Q: What part of the target does this antibody cover?

A: Mostly a helical surface: a patch of leucine, valine and threonine, bordered by acidic side chains and lysines. The target is an AP endonuclease, possibly only one domain of it; enzymes of this kind cut DNA where a base is missing. VH covers much of the patch with its second and third loops, and VL adds its own third loop.

Q: Here are the sequences, numbered straight along each chain.
Target: MKINGVELPDLDVLDLEVAEKFEKSLQNINNLKDRSKDMGLSENIRILCTAVFELFNTMFGEGTDRKIFGDKVNLLTCVTALEELVTQMSSRKNELEEKMKKYSPNRATRRNSK
Starting VH and VL: VH: QVQLQESGPGLVKPSETLSLTCTVSGGSISSGGYAWGWIRQPPGKGLEWIGSILLGLLTYYNPSLKSRVTISVDTSKNQFSLKMNSMTAADTAVYYCAREIRERVEGEGPSLLVYFDYWGQGTLVTVSS VL: QSALTQPPSVSGAPGQRVAISCTGSSANIGGYNFVHWYQQLPRTAPKLLIYGNDQRPSGVPDRFSGSQSGTSASLVITGLQPEDEADYFCQSLDDIFFDIVFGTGTKVTVL

In silico complex, binder last:
């Protein structure tokens, strides 16, 4: 997969450990965003970007943050990279779920139960 | 063509929790590249963004409201929802759900297009004793 | 949350040109930020009119055009039609906190 112009290994979204790491890391970032509005600008950038760096290193291995971001600590770059990852992980999950269903939920005549 | 429809109570008592649901048809709420937003408009006034959720995973909230707001997704029903606690008369408004485009634009520096391409028809929520 | 500043109203006769300004700051208009515009016809939901400063979605007439310069944006309606009588809102993204910010709104009246 490609994140911020950098090639990274594909993740196995059906692997329980991968899914749990991803979900836990995202929950941490969402919780930090809920608190960051009480902080100064520079502290907010540091905390949120550090959480994004840790997410990428957790998912892809130590040093991945340096490959994607170099030495820059830029909030917009971090947020857009995170959103790219979330989109690609979600697209892969949906693709697999569609292949596992007997009938496509996009067809108006039938639906599988969840 | 994607269509959005809000549903929920039209009347809420002060201090209670508003719960609204947006049903998406003509497309999947799980489609990549889309977030899902809630916007409100007090009668005769302008638009106020409440919050957005990207793919059921990342949440963005208006800081003036964020202590009271939760947005969630139910992919099995192709729906997303708004909960807003501690309602007051000032929260009386038409509530809209909308599909939100979030697109990275390459250029001199990092840029992000964020806008709403499809809107629900809106639902009036009145907060009254 | 900061609002983008728009004139409360503008008016014109059928066939005329009207322009609506949207004024912000360097945190939300200019540089890396884009302005989008919505039309809200009476008693209806907003509808996307212009995105990315100057792009028209399919179905929007070419008499609507947008531009951005400095910390301001402009929506221009040429050949004003009676059905253009509506409220118009600009919108941007604050690039520090990712707050979605709407303009104060402009009522266009067709005389």
């Amino acid at each position: 997969m490609k994140i911020n112009g950098v090639e990274l290994p594909d993740l196995d979204v059906l692997d329980l450990e991968v899914a749990e790491k991803f979900e836990k890391s995202l929950q941490n970032i969402n919780n930090l965003k809920d608190r960051s509005k009480d902080m100064g600008l520079s502290e907010n950038i540091r905390i949120l970007c550090t959480a994004v760096f840790e997410l990428f290193n957790t998912m892809f291995g130590e040093g991945t943050d340096r490959k994607i971001f170099g030495d820059k600590v830029n909030l917009l770059t971090c947020v857009t990279a995170l959103e790219e990852l979330v989109t690609q992980m979600s697209s892969r999950k949906n693709e697999l779920e569609e292949k596992m269903k007997k009938y496509s939920p996009n067809r108006a005549t039938r639906r599988n139960s969840k | 063509q994607v269509q959005l429809q809000e549903s929920g109570p039209g009347l809420v008592k002060p201090s209670e929790t508003l719960s609204l649901t947006c049903t998406v048809s003509g497309g999947s709420i799980s489609s990549g590249g889309y977030a899902w937003g809630w916007i409100r408009q007090p009668p005769g006034k302008g638009l106020e963004w409440i919050g957005s959720i990207l793919l059921g995973l990342l949440t963005y909230y208006n800081p003036s409201l964020k202590s009271r707001v939760t947005i969630s997704v139910d992919t099995s029903k192709n729906q997303f929802s708004l909960k807003m606690n501690s309602m007051t008369a000032a929260d009386t408004a038409v509530y809209y759900c909308a599909r939100e485009i979030r697109e990275r634009v390459e250029g001199e520096g990092p840029s992000l297009l964020v806008y709403f391409d499809y809107w629900g028809q809106g639902t009036l929520v009145t907060v009254s004793s | 949350q900061s609002a983008l500043t728009q004139p409360p109203s503008v008016s014109g006769a059928p066939g005329q040109r009207v322009a609506i300004s949207c004024t912000g700051s360097s945190a939300n208009i200019g540089g890396y930020n884009f302005v989008h515009w919505y039309q809200q016809l009476p008693r209806t939901a907003p509808k996307l009119l212009i995105y990315g400063n100057d792009q028209r979605p399919s179905g929007v007439p070419d008499r609507f055009s947008g531009s951005q310069s400095g910390t301001s944006a402009s929506l221009v309606i040429t050949g004003l039609q009676p059905e253009d009588e509506a409220d118009y809102f600009c919108q941007s993204l604050d690039d520090i906190f990712f707050d979605i910010v709407f303009g104060t709104g402009t009522k266009v009246t067709v005389l």
How are the changes judged?

A: Everything here is computed, not measured: both the structures and the effect of each change come from a structure prediction model and its own rating of the interface. Whether any version really binds is unknown. Each round is compared with the baseline, the best design so far.

Q: The first round pairs two VH changes, Tyr60Leu in the second loop and Arg104Lys in the third. What happens?

A: Tyr60 hydrogen-bonds to target Glu83, while Arg104 pairs with target Glu84 and hydrogen-bonds to target Asn4. Together the changes are predicted to be severely damaging, so the baseline stays. The model finds no dependable placement for either new side chain. Leucine cannot replace tyrosine's side-chain hydrogen bond, whereas lysine at least keeps arginine's charge, but the round cannot say which change does the harm.

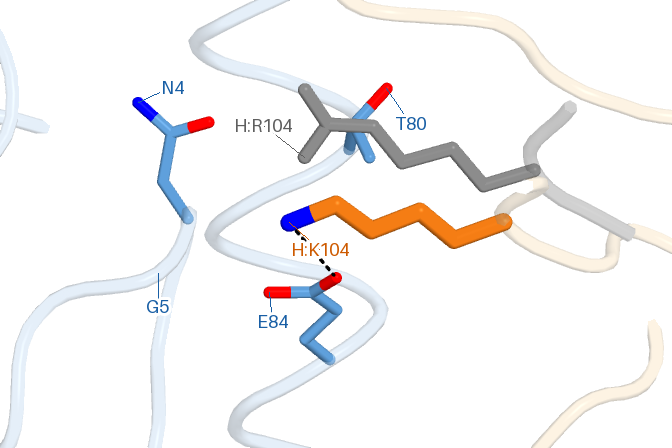
VH Arg104Lys near target Asn4, Gly5, Thr80 and Glu84, with the old side chain gray, the new one orange and the target's residues blue. Each close-up shows one of several predicted models, with close polar atoms joined by dashes; the discussion ignores those that don't recur across predictions.

Q: Next, two changes in the second VH loop: Leu54Met and Thr59Leu?

A: Leu54 lies against target Glu83. Thr59 uses its backbone to hydrogen-bond to target Asn30 and Lys33. The pair is predicted to be tolerated, with no real gain, and the baseline is kept. Met54 still rests on Glu83, as might be expected of another flexible, greasy side chain. Leu59 keeps the backbone bond to Asn30 and loses the one to Lys33. Small contacts come and go nearby, and the two effects cannot be separated.

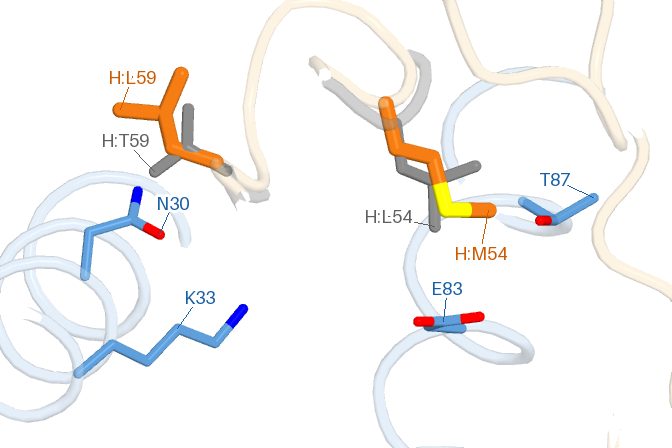
VH Leu54Met and Thr59Leu near target Asn30, Lys33, Glu83 and Thr87.

Q: What about VL Asp95Arg, in the third light-chain loop?

A: Asp95 has no lasting contact with the target. Predicted binding is essentially unchanged, and the baseline stands. Arg95 only grazes target Leu75. Even a reversal of charge probably matters little where the side chain meets so little of the target.

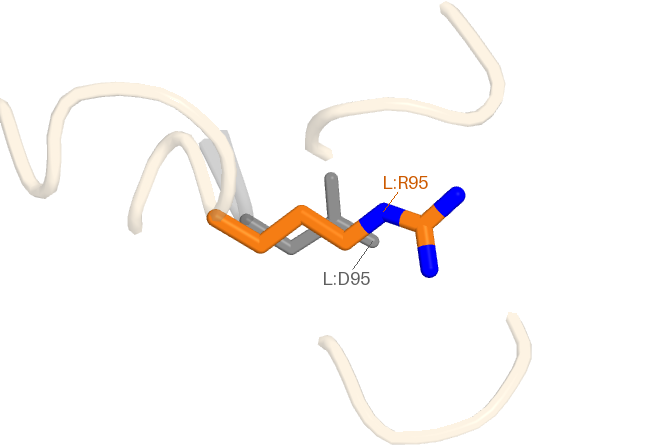
VL Asp95Arg, with no target residue close enough to be drawn.

Q: And VH Leu58Phe, in the second loop?

A: Leu58 sits among target Leu26, Leu82, Glu83 and Val86, a largely greasy spot. Here the change is predicted to be harmful, and the baseline does not move. Phe58 gets no reliable placement, so its contacts cannot be read. Phenylalanine is greasy too, so its larger size is the likelier difficulty in this version of the loop.

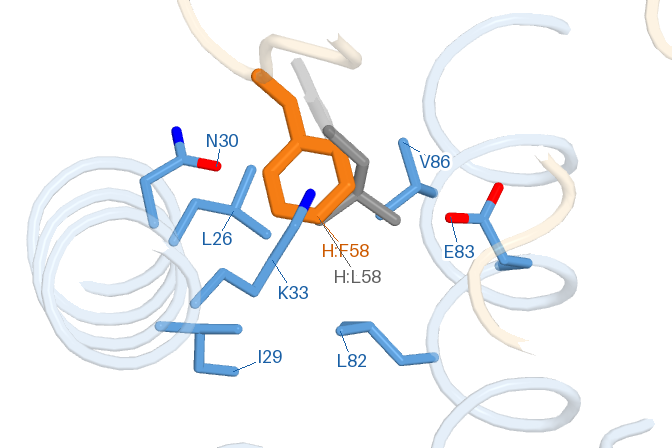
VH Leu58Phe near target Leu26, Ile29, Asn30, Lys33, Leu82, Glu83 and Val86.

Q: Now two more changes in that loop, VH Leu55Gly and Thr59Asn?

A: Leu55 lies on target Val86, Thr87 and Ser90; Thr59 makes its backbone bonds to Asn30 and Lys33. The modelled interaction gets much stronger, and this pair becomes the new baseline. Gly55 trades the leucine's contacts for a backbone hydrogen bond to Ser90, while Asn59 keeps only the backbone bond to Lys33. Nearby, VH Ser30 now bonds to and touches target Asn94, and VH Leu57 reaches target Phe22. Removing a bulky side chain may let the loop settle better, but neither change can be credited from this round alone.

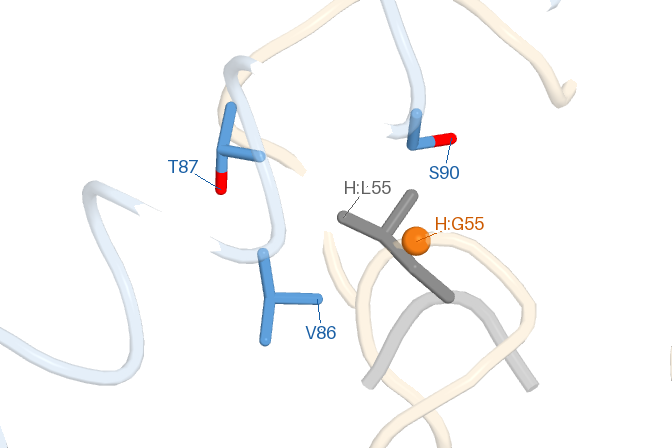
VH Leu55Gly near target Val86, Thr87 and Ser90.

Q: With that baseline, what does VH Gly109Pro do in the third loop?

A: Gly109 makes no steady contact with the target. The change is predicted to be advantageous, and it is carried forward. Pro109 lies against target Asn74 and Leu76, and its neighbour Pro110 now meets target Thr77. VH Glu108 also gains a salt bridge to target Lys72. The likely reason is that proline offers a greasy surface where glycine has no side chain.

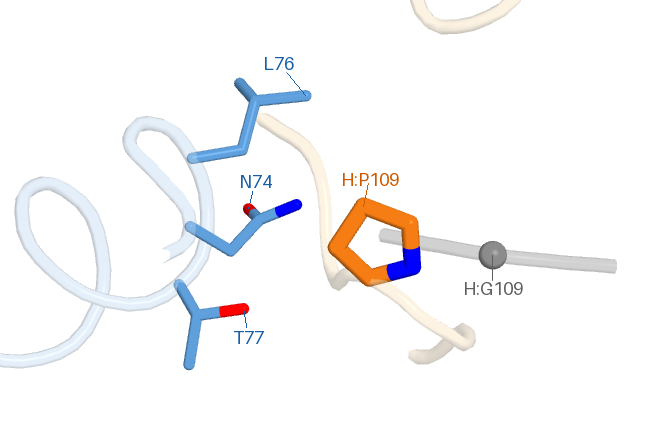
VH Gly109Pro near target Asn74, Leu76 and Thr77.

Q: VH Leu58Phe comes up again, on the new baseline. How does it do?

A: Leu58 now rests on target Leu82 and Val86. This time the change is predicted to be harmless but no improvement, so leucine stays. Phe58 is placed clearly, touching Leu26, Ile29 and Asn30 as well as Leu82 and Val86. Against that, VH Leu57 loses Phe22 and Leu26. The larger ring probably gains contacts at its neighbour's expense.

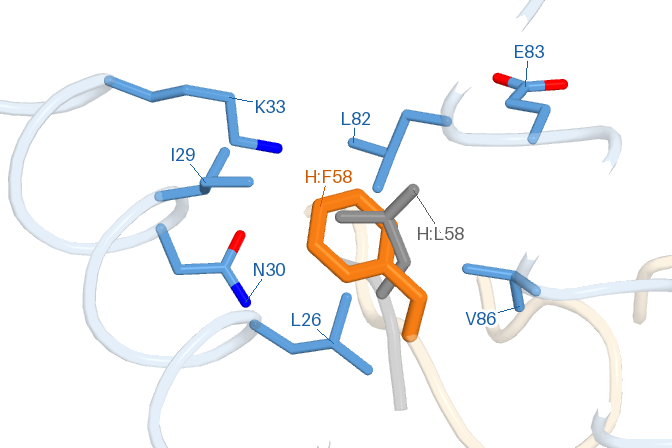
VH Leu58Phe on the later baseline, near target Leu26, Ile29, Asn30, Lys33, Leu82, Glu83 and Val86.

Q: And VH Ser31Phe, in the first loop?

A: Ser31 has only a slight contact with target Asn94. Predicted affinity stays level, and the baseline is unchanged. Phe31 makes the same slight contact, so the added aromatic bulk seems to find little to press against.

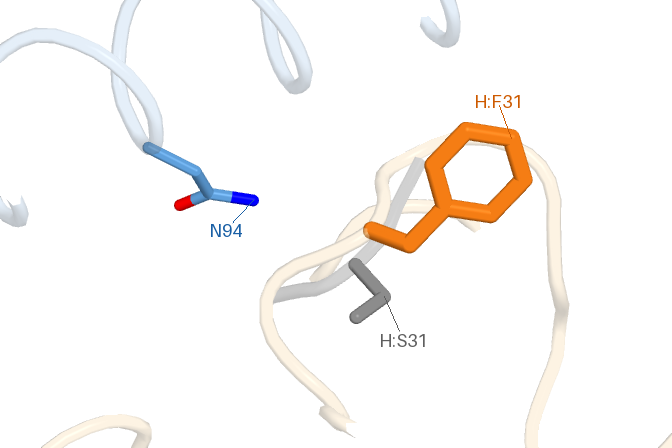
VH Ser31Phe near target Asn94.

Q: What of VH Asn59Thr, which puts the starting residue back in the second loop?

A: In the current baseline, Asn59 makes backbone hydrogen bonds to target Asn30 and Lys33. With threonine, predicted binding is stronger, and Thr59 joins the baseline. It keeps both backbone bonds and adds a side-chain hydrogen bond to Asn30, which probably helps; VH Leu57 also reaches target Glu23. The result suggests that the earlier paired gain owed more to Gly55 than to Asn59, though VH position 109 has changed in between.

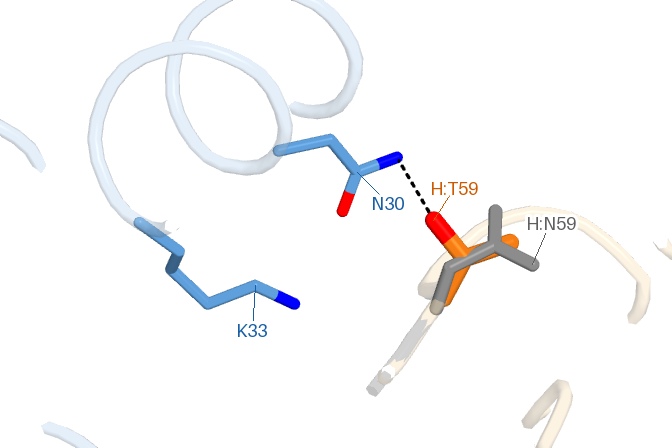
VH Asn59Thr near target Asn30 and Lys33.

Q: Turning to the light chain, what does VL Asp99Thr do in the third loop?

A: Asp99 forms a salt bridge with target Lys37. Losing it is predicted to be tolerated, but brings no gain, so Asp99 remains. Thr99, which is uncharged, has no steady contact. VL Ile96 and Phe97 pick up greasy contacts with target Leu75, which may offset the loss, even as VH Tyr60 lets go of Lys33 and Glu83.

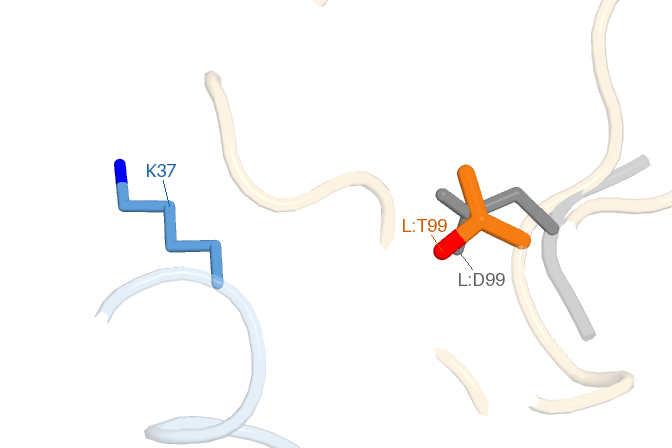
VL Asp99Thr near target Lys37.

Q: Next to it, VL Phe98Ile?

A: Phe98 lies across target Leu75, Leu76 and Val79. The modelled interaction holds steady, and the baseline keeps its phenylalanine. Ile98 touches only Val79, yet it is still greasy, which may be enough here; an aromatic ring does not seem essential.

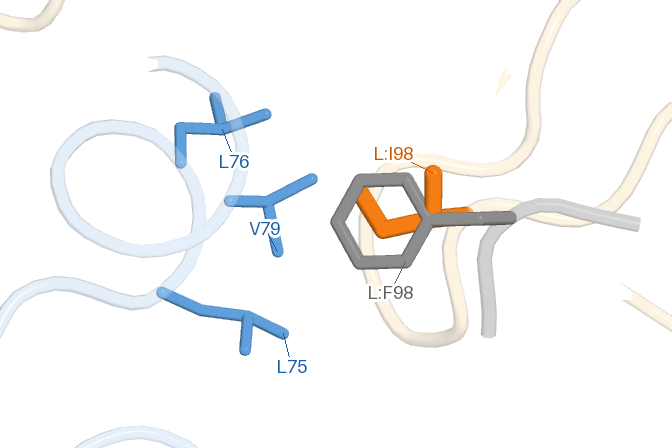
VL Phe98Ile near target Leu75, Leu76 and Val79.

Q: And VH Gly33Ala, in the first loop?

A: Gly33 just brushes target Thr87. The change is predicted to be neutral and is not adopted. Ala33 brushes Thr87 in the same way, as one small added methyl group might be expected to do.

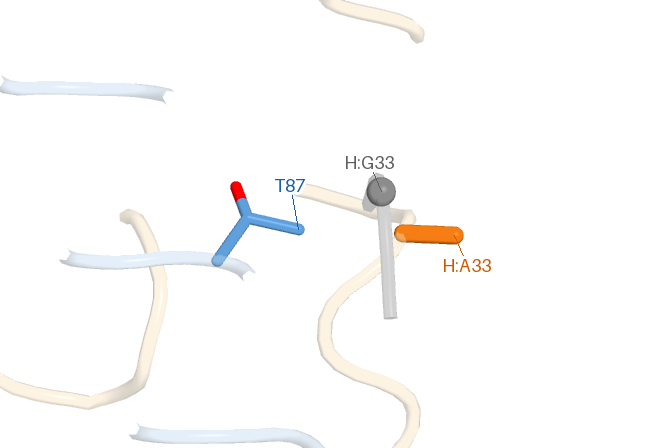
VH Gly33Ala near target Thr87.

Q: Position 58 of VH once more, now Leu58Asp?

A: Leu58 is still against target Leu82 and Val86. Predicted affinity drops sharply, and the baseline keeps leucine. Asp58 has no trustworthy placement. A negative charge is a poor match for a greasy spot, and target Glu83, also negative, is close by.

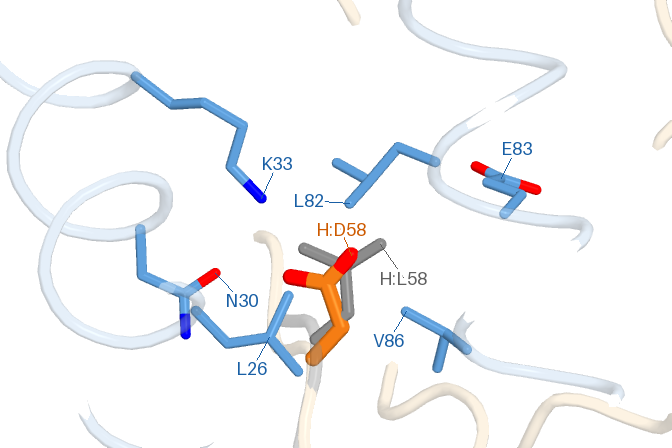
VH Leu58Asp laid onto the earlier design's pose, near target Leu26, Asn30, Lys33, Leu82, Glu83 and Val86.

Q: What about VH Pro110Lys, in the third loop?

A: Pro110 rests on target Thr77 and Thr80. With lysine, predicted binding is weaker, so proline stays. Lys110 makes only glancing contact with Asn4 and Leu76, and VH Tyr60 loses its packing on Lys33 and Glu83. A long, charged side chain probably makes a poor substitute for proline's compact, greasy one.

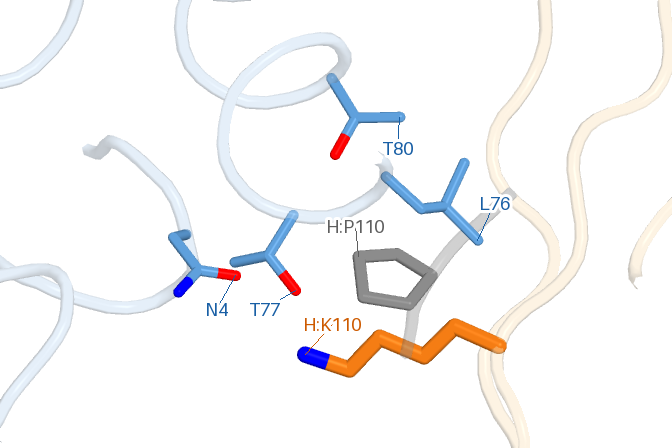
VH Pro110Lys near target Asn4, Leu76, Thr77 and Thr80.

Q: And VH Gly55Pro, in the second loop?

A: Gly55 lightly touches target Val86 and Ser90. The change is predicted to be highly damaging, and glycine is retained. Pro55 touches the same two residues, but VH Leu57 loses Phe22, Glu23 and Leu26. Proline's rigidity may disturb the loop, although a new salt bridge forms between VH Lys66 and target Asp34.

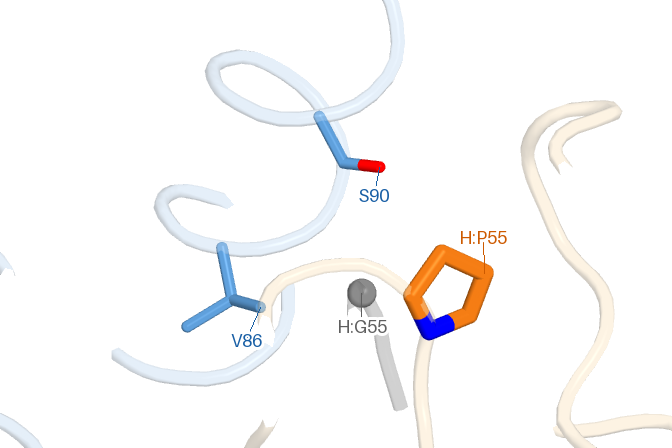
VH Gly55Pro near target Val86 and Ser90.

Q: Which design comes out best?

A: The baseline from the Asn59Thr round. It differs from the start only by VH Leu55Gly and Gly109Pro, and its predicted binding is much stronger.
Final VH and VL: VH: QVQLQESGPGLVKPSETLSLTCTVSGGSISSGGYAWGWIRQPPGKGLEWIGSILGGLLTYYNPSLKSRVTISVDTSKNQFSLKMNSMTAADTAVYYCAREIRERVEGEPPSLLVYFDYWGQGTLVTVSS VL: QSALTQPPSVSGAPGQRVAISCTGSSANIGGYNFVHWYQQLPRTAPKLLIYGNDQRPSGVPDRFSGSQSGTSASLVITGLQPEDEADYFCQSLDDIFFDIVFGTGTKVTVL

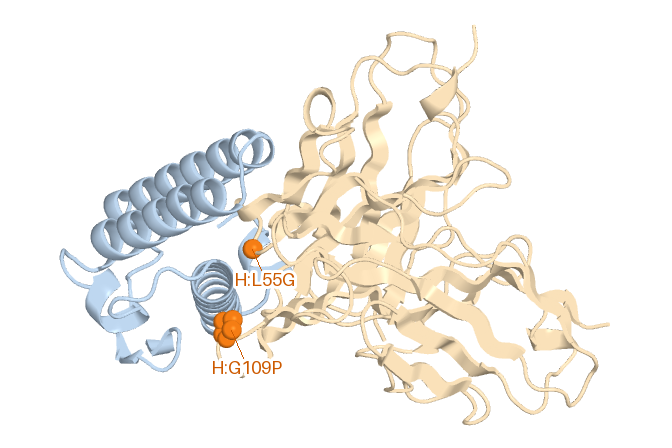
The whole final complex, target pale blue and binder pale orange, with the side chains that differ from the start as orange spheres.

Q: So what does this target want from a binder?

A: The predictions favor a greasy core with polar and charged contacts around it. In VH, Leu57 and Leu58 fill the patch around target Phe22, Leu26, Leu82 and Val86. Position 58 should stay greasy: leucine is the safest choice, phenylalanine depends on the rest of the loop, and aspartate is best avoided. Position 55 favors glycine over proline, and probably over leucine. Thr59 is preferred to asparagine for its extra bond to Asn30.

In the third VH loop, prolines at 109 and 110 suit the surface around Asn74, Leu76, Thr77 and Thr80, and lysine at 110 does not. Arg102 and Arg104 face Glu83 and Glu84, where positive charge makes sense. Tyr60 also bonds to Glu83, but its own importance and that of Arg104 remain unresolved, because they were changed together.

The VL third loop is more forgiving: position 98 accepts phenylalanine or isoleucine, and the salt bridge from Asp99 to Lys37 appears dispensable. Little is gained by altering residues that hardly meet the target, such as VH Ser31 or VL Asp95.